# Reshaping a nanobody against a Martelella glycoside hydrolase-like protein

The surface this nanobody covers combines a helix, neighbouring strands and several loops, including the start of the chain. It belongs to an Rv2525c-like glycoside hydrolase-like domain-containing protein from Martelella, of which the sequence here may be one domain. Every structure and binding effect described is computed, not measured.

Target sequence: MYRIIDTPWDTTAYIPQLKSGGVETVIRYYNLEDSSSLPQKQFQPAEASALAAAGLTMAVVFEQTGGADGKIGDLDPANGSRDAAQALKLAAAIGQPHGSAIYFSVDYDYYESADLQTVESYFAAVSKALKGAYRLGVYGSGTVASAVVGAGHAELIWLAGSTGWSGTEQMLATDNWALFQSEMDITEPLAHDGNTASSAFPNFGQFTLGSGPVS

Starting nanobody: QVQLAESGGGLVQAGGSLRLSCAASGRVFSLILMGWFRQAPGKERDFVAGIRLSDGSTYYADSVKGRFTITRDNYKNTLYLQMDSLKPEDTAVYYCKGPDLDYETDIVDHVWGQGTLVTVSS

Backbone model:
């Protein structure tokens, strides 16, 4: 079992299995609202407390619509201010310490100039709304990550497991990324993805409760 | 632990060719991607070319596409960069790189060679 996992499902009931499997960090979601297909997606204070009590660290990613259902209109710049405001509200609710990271998801292979400009404008709006309270990360392809970081809006890169997406193999070859989804669609003990971390980023924005960011 | 050693650099006239080699030694089972980077004086280290070890897919920087070819000899654990139609702007120290996955920790360590100098004279 990977030491770093991401999942759209509540992990509370699985904490013993995750610990015995060697998991150290659980990446959970912020969003506007859950769907009927993912009714446990939003990270909740009780789950965060249970993870912290078990000695696991956490990281977070904002994603309302992902996978095959994602579209460029989800990343309209007006949505950046809305999404950041919601992420701040959820971060406060779980007690996420300032200085840790919030990642924002671009879960599609955007590579055309107009699409990249929209993504950059979305992240500019997110960055402005966060006001430096949290480190800003981007989840996505290497091309999207390069554009967002190159524009100065995000500082942490989480590469998507879809390595055929534009620029992703090139970015994976560098030491500029913090996290990479190395195995997707693992079913046990609950549905999750496995991640690897870069030694260049021993702090990828993970945290626990009550003592500040984990370095 | 993986170690990378480059060779094949030197002085060449513009329009000429060179072939760089990168020999991987030690425990070489966790490399997921290998590539070449270069650093000209006073510049950042730039990506040149990469090859994915699982399927042999290749990737090139726009500045070298059509002129440089990356290949790998799986039996010798050696990465090659064939550089044709060389230009003075290709002058740099060339580095071989491989992310080395520690399966037990899920941490990628970034392994670099020591570099080999390529000088292209006009």
């Amino acid at each position: 079992m990977y030491r770093i996992i991401d999942t759209p499902w509540d992990t509370t009931a699985y904490i013993p299995q995750l610990k015995s499997g060697g998991v150290e960090t659980v990446i959970r979601y912020y969003n506007l609202e859950d769907s009927s297909s993912l009714p446990q997606k939003q990270f909740q204070p009780a789950e965060a407390s249970a993870l912290a009590a078990a000695g696991l660290t956490m990281a977070v990613v904002f994603e309302q619509t992902g996978g095959a259902d994602g579209k460029i209109g989800d990343l309209d710049p007006a949505n950046g201010s809305r999404d950041a405001a919601q992420a701040l509200k959820l971060a406060a609710a779980i007690g996420q310490p300032h200085g840790s990271a919030i990642y924002f998801s671009v879960d599609y292979d955007y590579y055309e100039s107009a699409d990249l400009q929209t993504v950059e404008s979305y992240f500019a709006a997110v960055s402005k709304a966060l006001k430096g309270a949290y480190r800003l990360g981007v989840y996505g392809s290497g091309t999207v990550a390069s554009a967002v970081v190159g524009a100065g809006h995000a500082e942490l890169i989480w590469l998507a497991g879809s390595t055929g997406w534009s620029g992703t193999e090139q970015m994976l070859a560098t030491d500029n990324w913090a996290l990479f989804q190395s195995e997707m669609d693992i079913t046990e003990p609950l549905a999750h993805d496995g991640n690897t971390a870069s030694s260049a980023f021993p702090n990828f924005g993970q945290f626990t409760l009550g003592s500040g960011p984990v370095s | 632990q993986v170690q990378l050693a480059e060779s094949g650099g030197g002085l060449v006239q513009a329009g000429g060719s060179l072939r760089l080699s990168c020999a991987a030694s030690g425990r070489v089972f966790s490399l997921i991607l290998m590539g070449w980077f270069r650093q000209a004086p006073g510049k950042e280290r730039d990506f040149v070319a990469g090859i994915r070890l699982s399927d042999g897919s290749t990737y090139y920087a726009d500045s070298v596409k059509g002129r440089f070819t990356i290949t790998r000899d799986n039996y010798k654990n050696t990465l090659y960069l064939q550089m044709d139609s060389l230009k003075p702007e290709d002058t740099a120290v060339y580095y071989c790189k491989g992310p080395d996955l520690d399966y037990e920790t899920d941490i990628v360590d970034h392994v670099w060679g020591q570099g080999t100098l390529v000088t292209v004279s006009s």

Numbering is sequential along each chain, without an antibody scheme. All replacements are in the nanobody, and each trial builds on, and is compared with, the best design so far.

## Trial 1: F29S

With F29S in CDR1, predicted affinity is much higher. The starting design has no reliable placement on the target, whereas this one settles into a pose. Ser29 makes no lasting contact, so the benefit is presumably indirect, perhaps through the shape of the loop. Ser29 is carried forward.

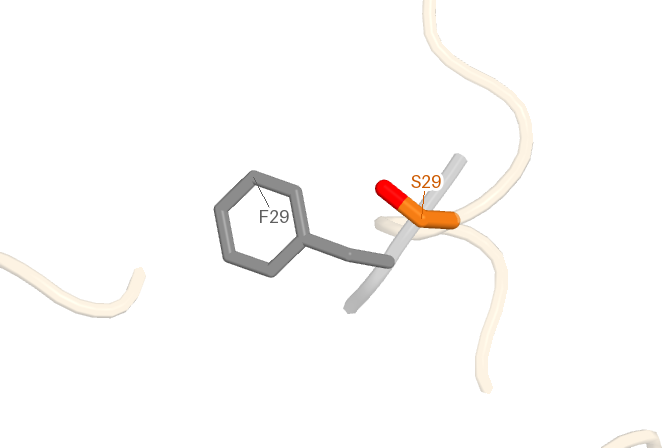
F29S, with no target residue near enough to draw; close-ups show the old side chain in gray, the new in orange and target residues in blue. Throughout, dashed lines are the polar contacts of just the one model drawn; some don't hold up in repeat predictions, and the text doesn't count them.

## Trial 2: D55S and D109T

D55S in CDR2 and D109T in CDR3 are together expected to help. Position 55 has no stable contact either way. Asp109 hydrogen-bonds to the target's Ser199, which Thr109 only grazes, while the binder's Leu101 gains packing against target Thr196. Shedding negative charge may contribute, but the effects cannot be separated. Both are kept.

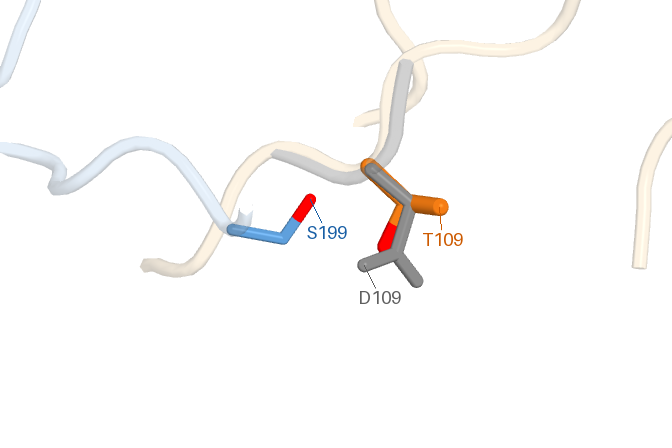
D109T beside target Ser199.

## Trial 3: P99S

Computed binding goes up with P99S in CDR3. Proline and serine alike merely brush Leu172 and Ala173 of the target helix, and the binder's Leu33 loses its contact with Ala173. The contacts do not explain the gain, though a freer backbone might. Ser99 stays.

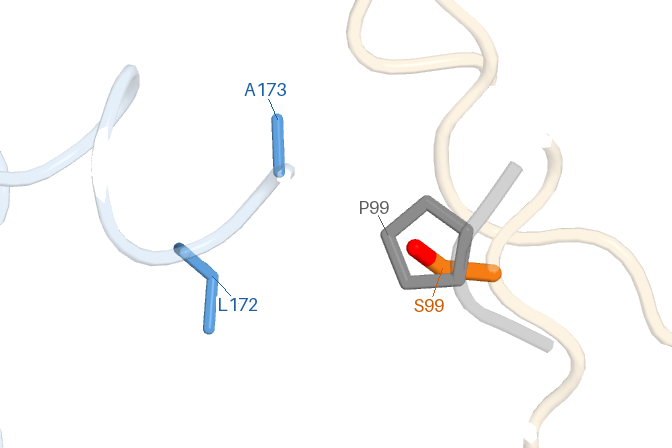
P99S near target Leu172 and Ala173.

## Trial 4: K97L and L101S

The CDR3 pair K97L and L101S underperforms badly in silico. Lys97 hydrogen-bonds to the backbone of target Ala173 and Thr174, at the helix's end; leucine retains only the packing on Ala173. Position 101 hardly reaches target Thr196 either way. The binder's His110 also shifts from target Trp177 and Ser198 to Thr174. Losing the lysine's amine is a plausible cause, though not isolated. Neither is kept.

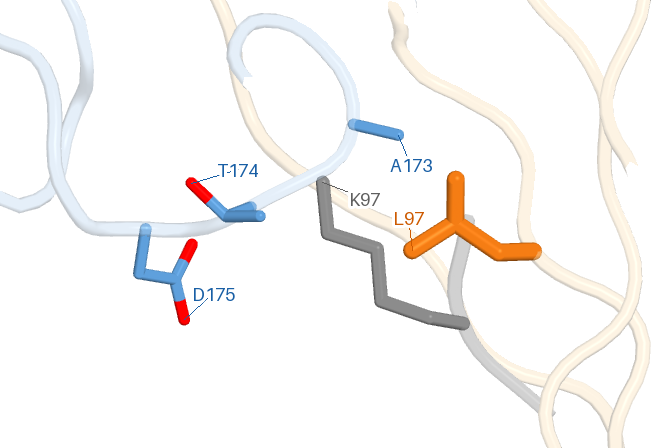
K97L with target Ala173, Thr174 and Asp175.

## Trial 5: H110L

H110L in CDR3 is predicted to impair binding severely. His110 lies against the target's Asp175 and Trp177 and hydrogen-bonds to Ser198; with leucine, no dependable pose emerges. The site probably suits a flat ring that can also make a polar bond. Histidine remains.

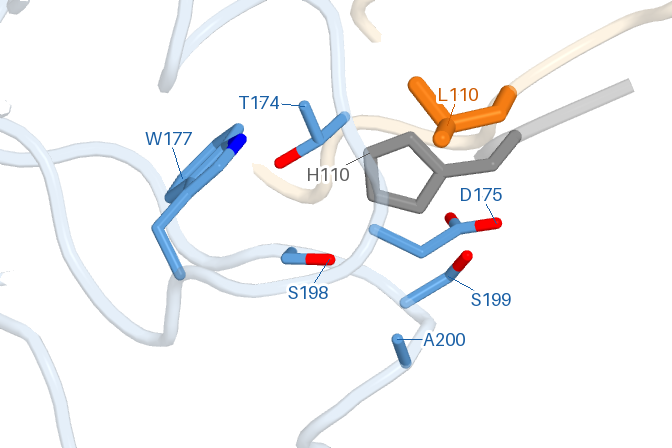
H110L among target Asp175, Trp177 and Ser198.

## Trial 6: D106G

Predicted affinity is far lower with D106G in CDR3. Asp106 packs against target Tyr2 and Thr196, hydrogen-bonds to the backbone of Arg3, and pairs its own backbone with that of Ala197. The glycine variant cannot be placed confidently, perhaps because it loses packing and loosens the loop. It is discarded.

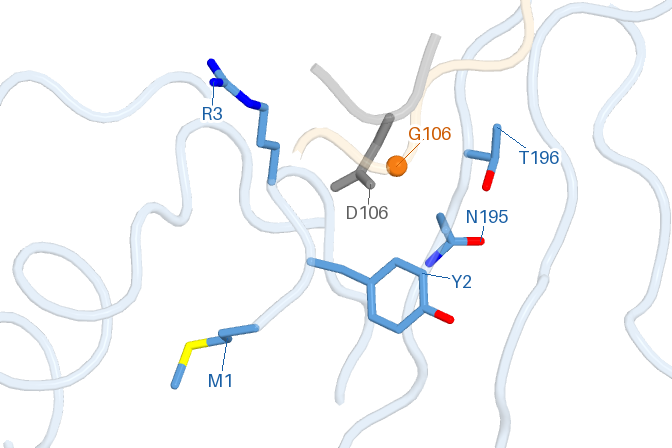
D106G with target Tyr2, Arg3 and Thr196.

## Trial 7: E104S and H110F

E104S and H110F, both in CDR3, are expected to hurt considerably. Position 104 keeps its backbone hydrogen bond to target Arg3. Phe110 rests against target Thr174, Asp175, Trp177 and Ser198 but cannot hydrogen-bond to the serine, and the binder's Thr109 gains contact with Ser199. A ring alone may be insufficient at 110, although losing Glu104's charge near an arginine could also matter. Both are dropped.

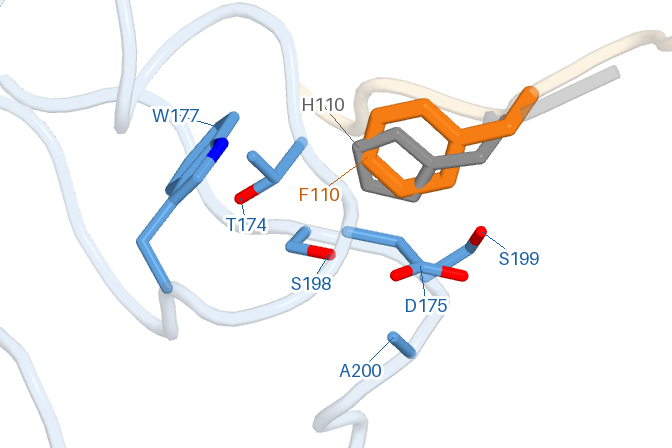
H110F among target Thr174, Asp175, Trp177 and Ser198.

## Trial 8: L33P, Y59W and I107L

The combination of L33P in CDR1, Y59W in CDR2 and I107L in CDR3 outperforms the best design so far in silico. On the target helix, Pro33 adds Glu169 to the existing Leu172 contact, while Trp59 keeps Glu169 but gives up Gln170. Leu107 extends from target Ser199 to Ala197 and Ser198.

Elsewhere, the binder's Leu31 settles onto target Phe180, Ser182 and Thr196, while Asp106 leaves Thr196. Better seating of CDR1 may explain the gain, but this trial cannot apportion credit. All three are carried forward.

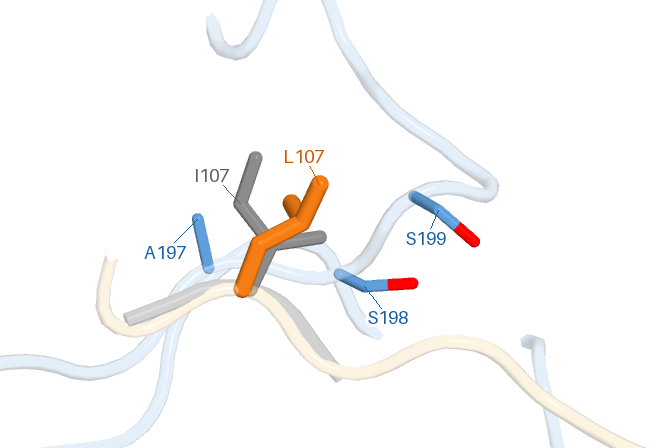
I107L along target Ala197, Ser198 and Ser199.

## Trial 9: R52S

Computed binding goes down with R52S in CDR2. Arg52 packs against the target's Glu169 and forms a salt bridge with it; serine offers just a hydrogen bond. The binder's Leu31 and framework Phe47 also lose target Thr196 and Gln170, respectively. The long, charged side chain probably steadies the nanobody on the helix, and it is retained.

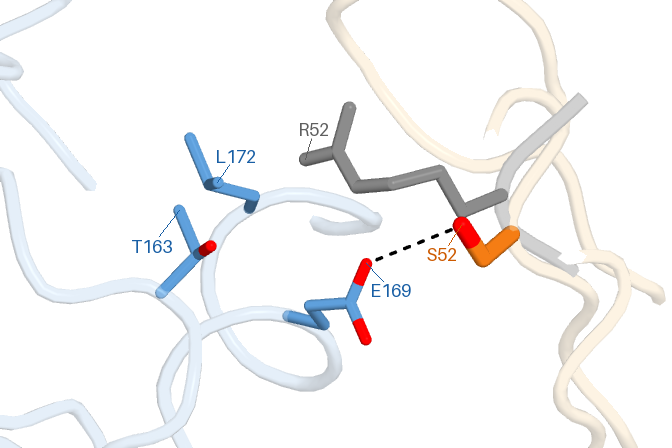
R52S with target Thr163, Glu169 and Leu172.

## Trial 10: D106V

D106V in CDR3 is predicted to impair binding heavily. No convincing pose remains to replace Asp106's contacts with target Tyr2, Arg3 and Ala197. Valine is nonpolar and branches close to the backbone, either of which may fit poorly here. Aspartate stays.

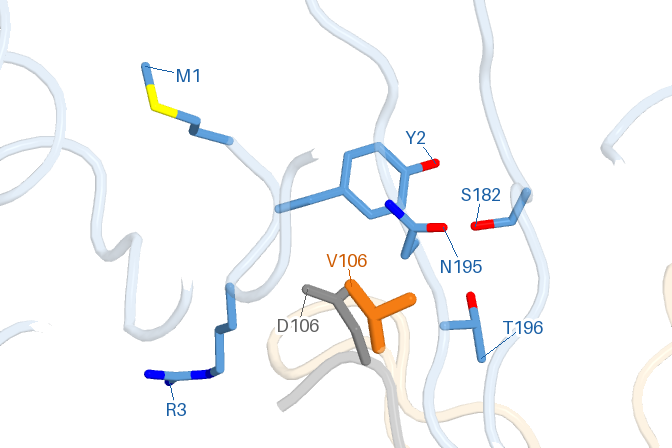
D106V laid onto the earlier design's pose, near target Tyr2, Arg3 and Thr196.

## Trial 11: D106Q

With D106Q, predicted affinity is essentially unchanged. Glutamine preserves the packing on target Tyr2 and the backbone pairing with Ala197, but loses the bond to Arg3. That bond and the negative charge therefore seem dispensable. Considering glycine and valine too, the position appears to want a polar side chain that reaches Tyr2. Asp106 is retained.

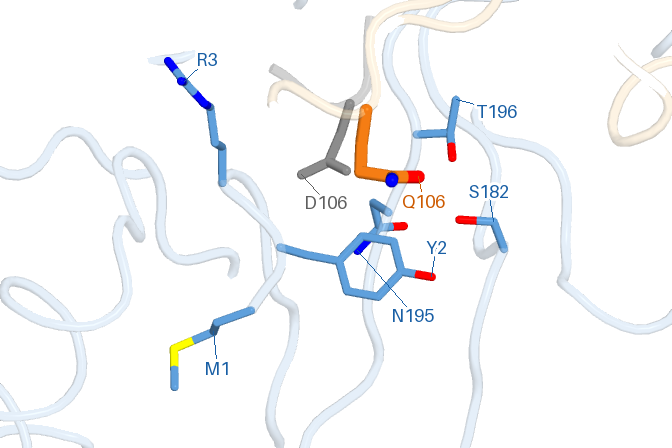
D106Q near target Tyr2, Arg3 and Thr196.

## Trial 12: L107I

Reverting CDR3 with L107I leaves computed binding about level. Isoleucine touches target Ser199 but gives up Ala197 and Ser198. Those extra contacts evidently add little, suggesting that trial 8's gain comes mainly from L33P, Y59W or both. Leu107 remains.

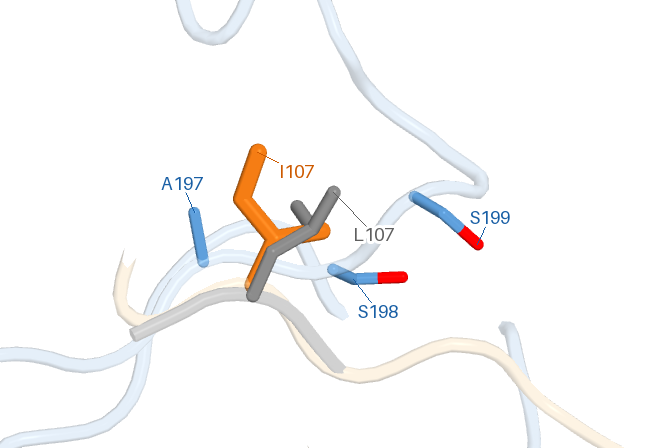
L107I along target Ala197, Ser198 and Ser199.

## Trial 13: P33S

P33S in CDR1 is expected to hurt a great deal. Pro33 sits against target Glu169 and Leu172, whereas the serine variant finds no reliable pose. Since leucine also supports a pose, nonpolar contact with Leu172 may be the shared requirement, with proline perhaps adding rigidity. Serine is rejected.

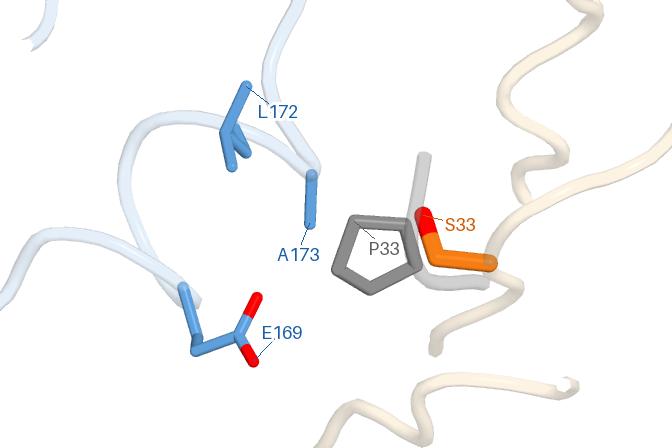
P33S laid onto the earlier design's pose, beside target Glu169, Leu172 and Ala173.

## Trial 14: R52Q and D106G

Pairing R52Q in CDR2 with D106G in CDR3 makes computed binding go down sharply. Gln52 touches target Glu169 without a salt bridge. Gly106 only skims target Arg3, Thr196 and Ala197, losing the hydrogen bonds and the Tyr2 packing. The binder's Leu31, Phe47 and Leu107 also shed contacts. D106G is already damaging alone in an earlier design, so glutamine's share is uncertain. Neither is kept.

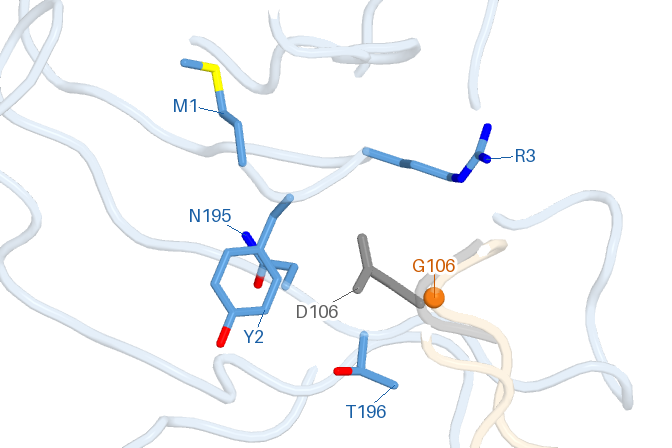
D106G with target Tyr2, Arg3 and Thr196.

## Trial 15: L31F and R52I

L31F in CDR1 with R52I in CDR2 underperforms by a wide margin in silico. Leu31 fits against target Phe180, Ser182 and Thr196, but phenylalanine scarcely meets even Phe180, perhaps being too bulky. Ile52 contacts target Glu169 without pairing with its charge. The binder's Ile32 and Phe47 lose target Trp177 and Gln170, respectively. Either replacement could be responsible, and both are dropped.

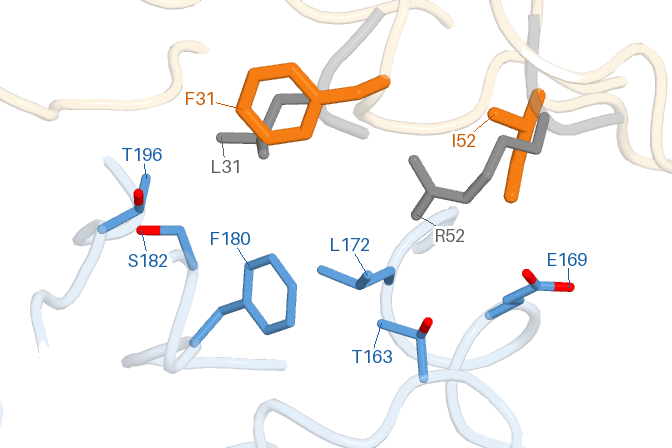
L31F and R52I with target Glu169, Phe180, Ser182 and Thr196.

## Trial 16: K97T and V108Y

Predicted affinity is much lower with K97T and V108Y in CDR3. Threonine seems too short to reproduce Lys97's bond to the backbone of target Ala173. Tyr108 keeps the Thr196 contact and backbone pairing with target Ala197 and Ser199, but loses valine's packing on Trp177 and a further bond to Ser199. Despite new contacts elsewhere, the binder's Asp106 leaves target Tyr2 and Arg3, and Leu31 leaves Phe180. Tyrosine may crowd the site, though its effect is not isolated. Neither is kept.

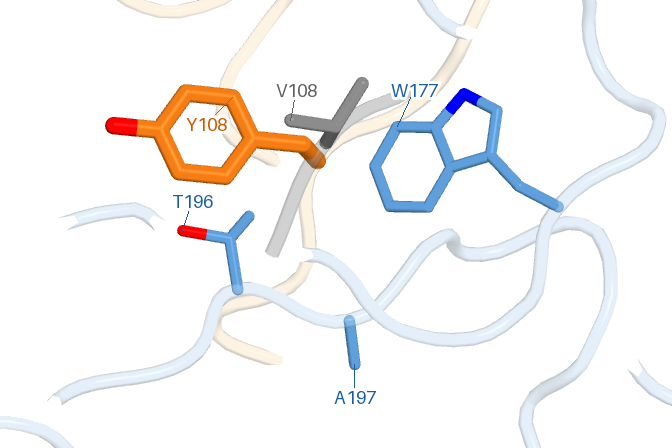
V108Y with target Trp177, Thr196 and Ala197.

## The resulting design

The overall best comes from trial 8 and carries F29S, L33P, D55S, Y59W, P99S, I107L and D109T. Its modelled interface is confident, and its predicted binding is far stronger than the starting design's.

Final nanobody: QVQLAESGGGLVQAGGSLRLSCAASGRVSSLIPMGWFRQAPGKERDFVAGIRLSSGSTWYADSVKGRFTITRDNYKNTLYLQMDSLKPEDTAVYYCKGSDLDYETDLVTHVWGQGTLVTVSS

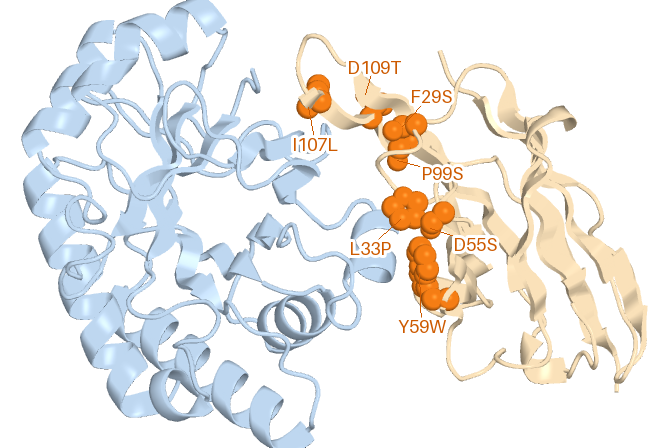
The final complex, with the target pale blue, the binder pale orange and side chains differing from the start as orange spheres.

## What this target wants

Along the target's strand edge, the predictions favor CDR3 backbone pairing with Ala197 and Ser199. The binder does best with aspartate or glutamine at 106, leucine or isoleucine at 107, a compact valine at 108, and histidine at 110 to combine packing on target Trp177 with a bond to Ser198.

At the target helix, they favor binder Arg52 opposite Glu169, a nonpolar residue such as Pro33 against Leu172, and probably Lys97 reaching the backbone of Ala173. The binder's Leu31 and Ile32 supply aliphatic packing nearby, while framework Phe37, Phe47 and Trp112 add untested contacts. Away from the interface, serine is preferred to phenylalanine at 29.

The predictions argue against glycine or valine at 106, leucine at 110, and serine at 33 or 52. Aromatics at 31 and 108, phenylalanine at 110 and loss of Lys97 also look unfavorable, though that evidence comes only from combined replacements.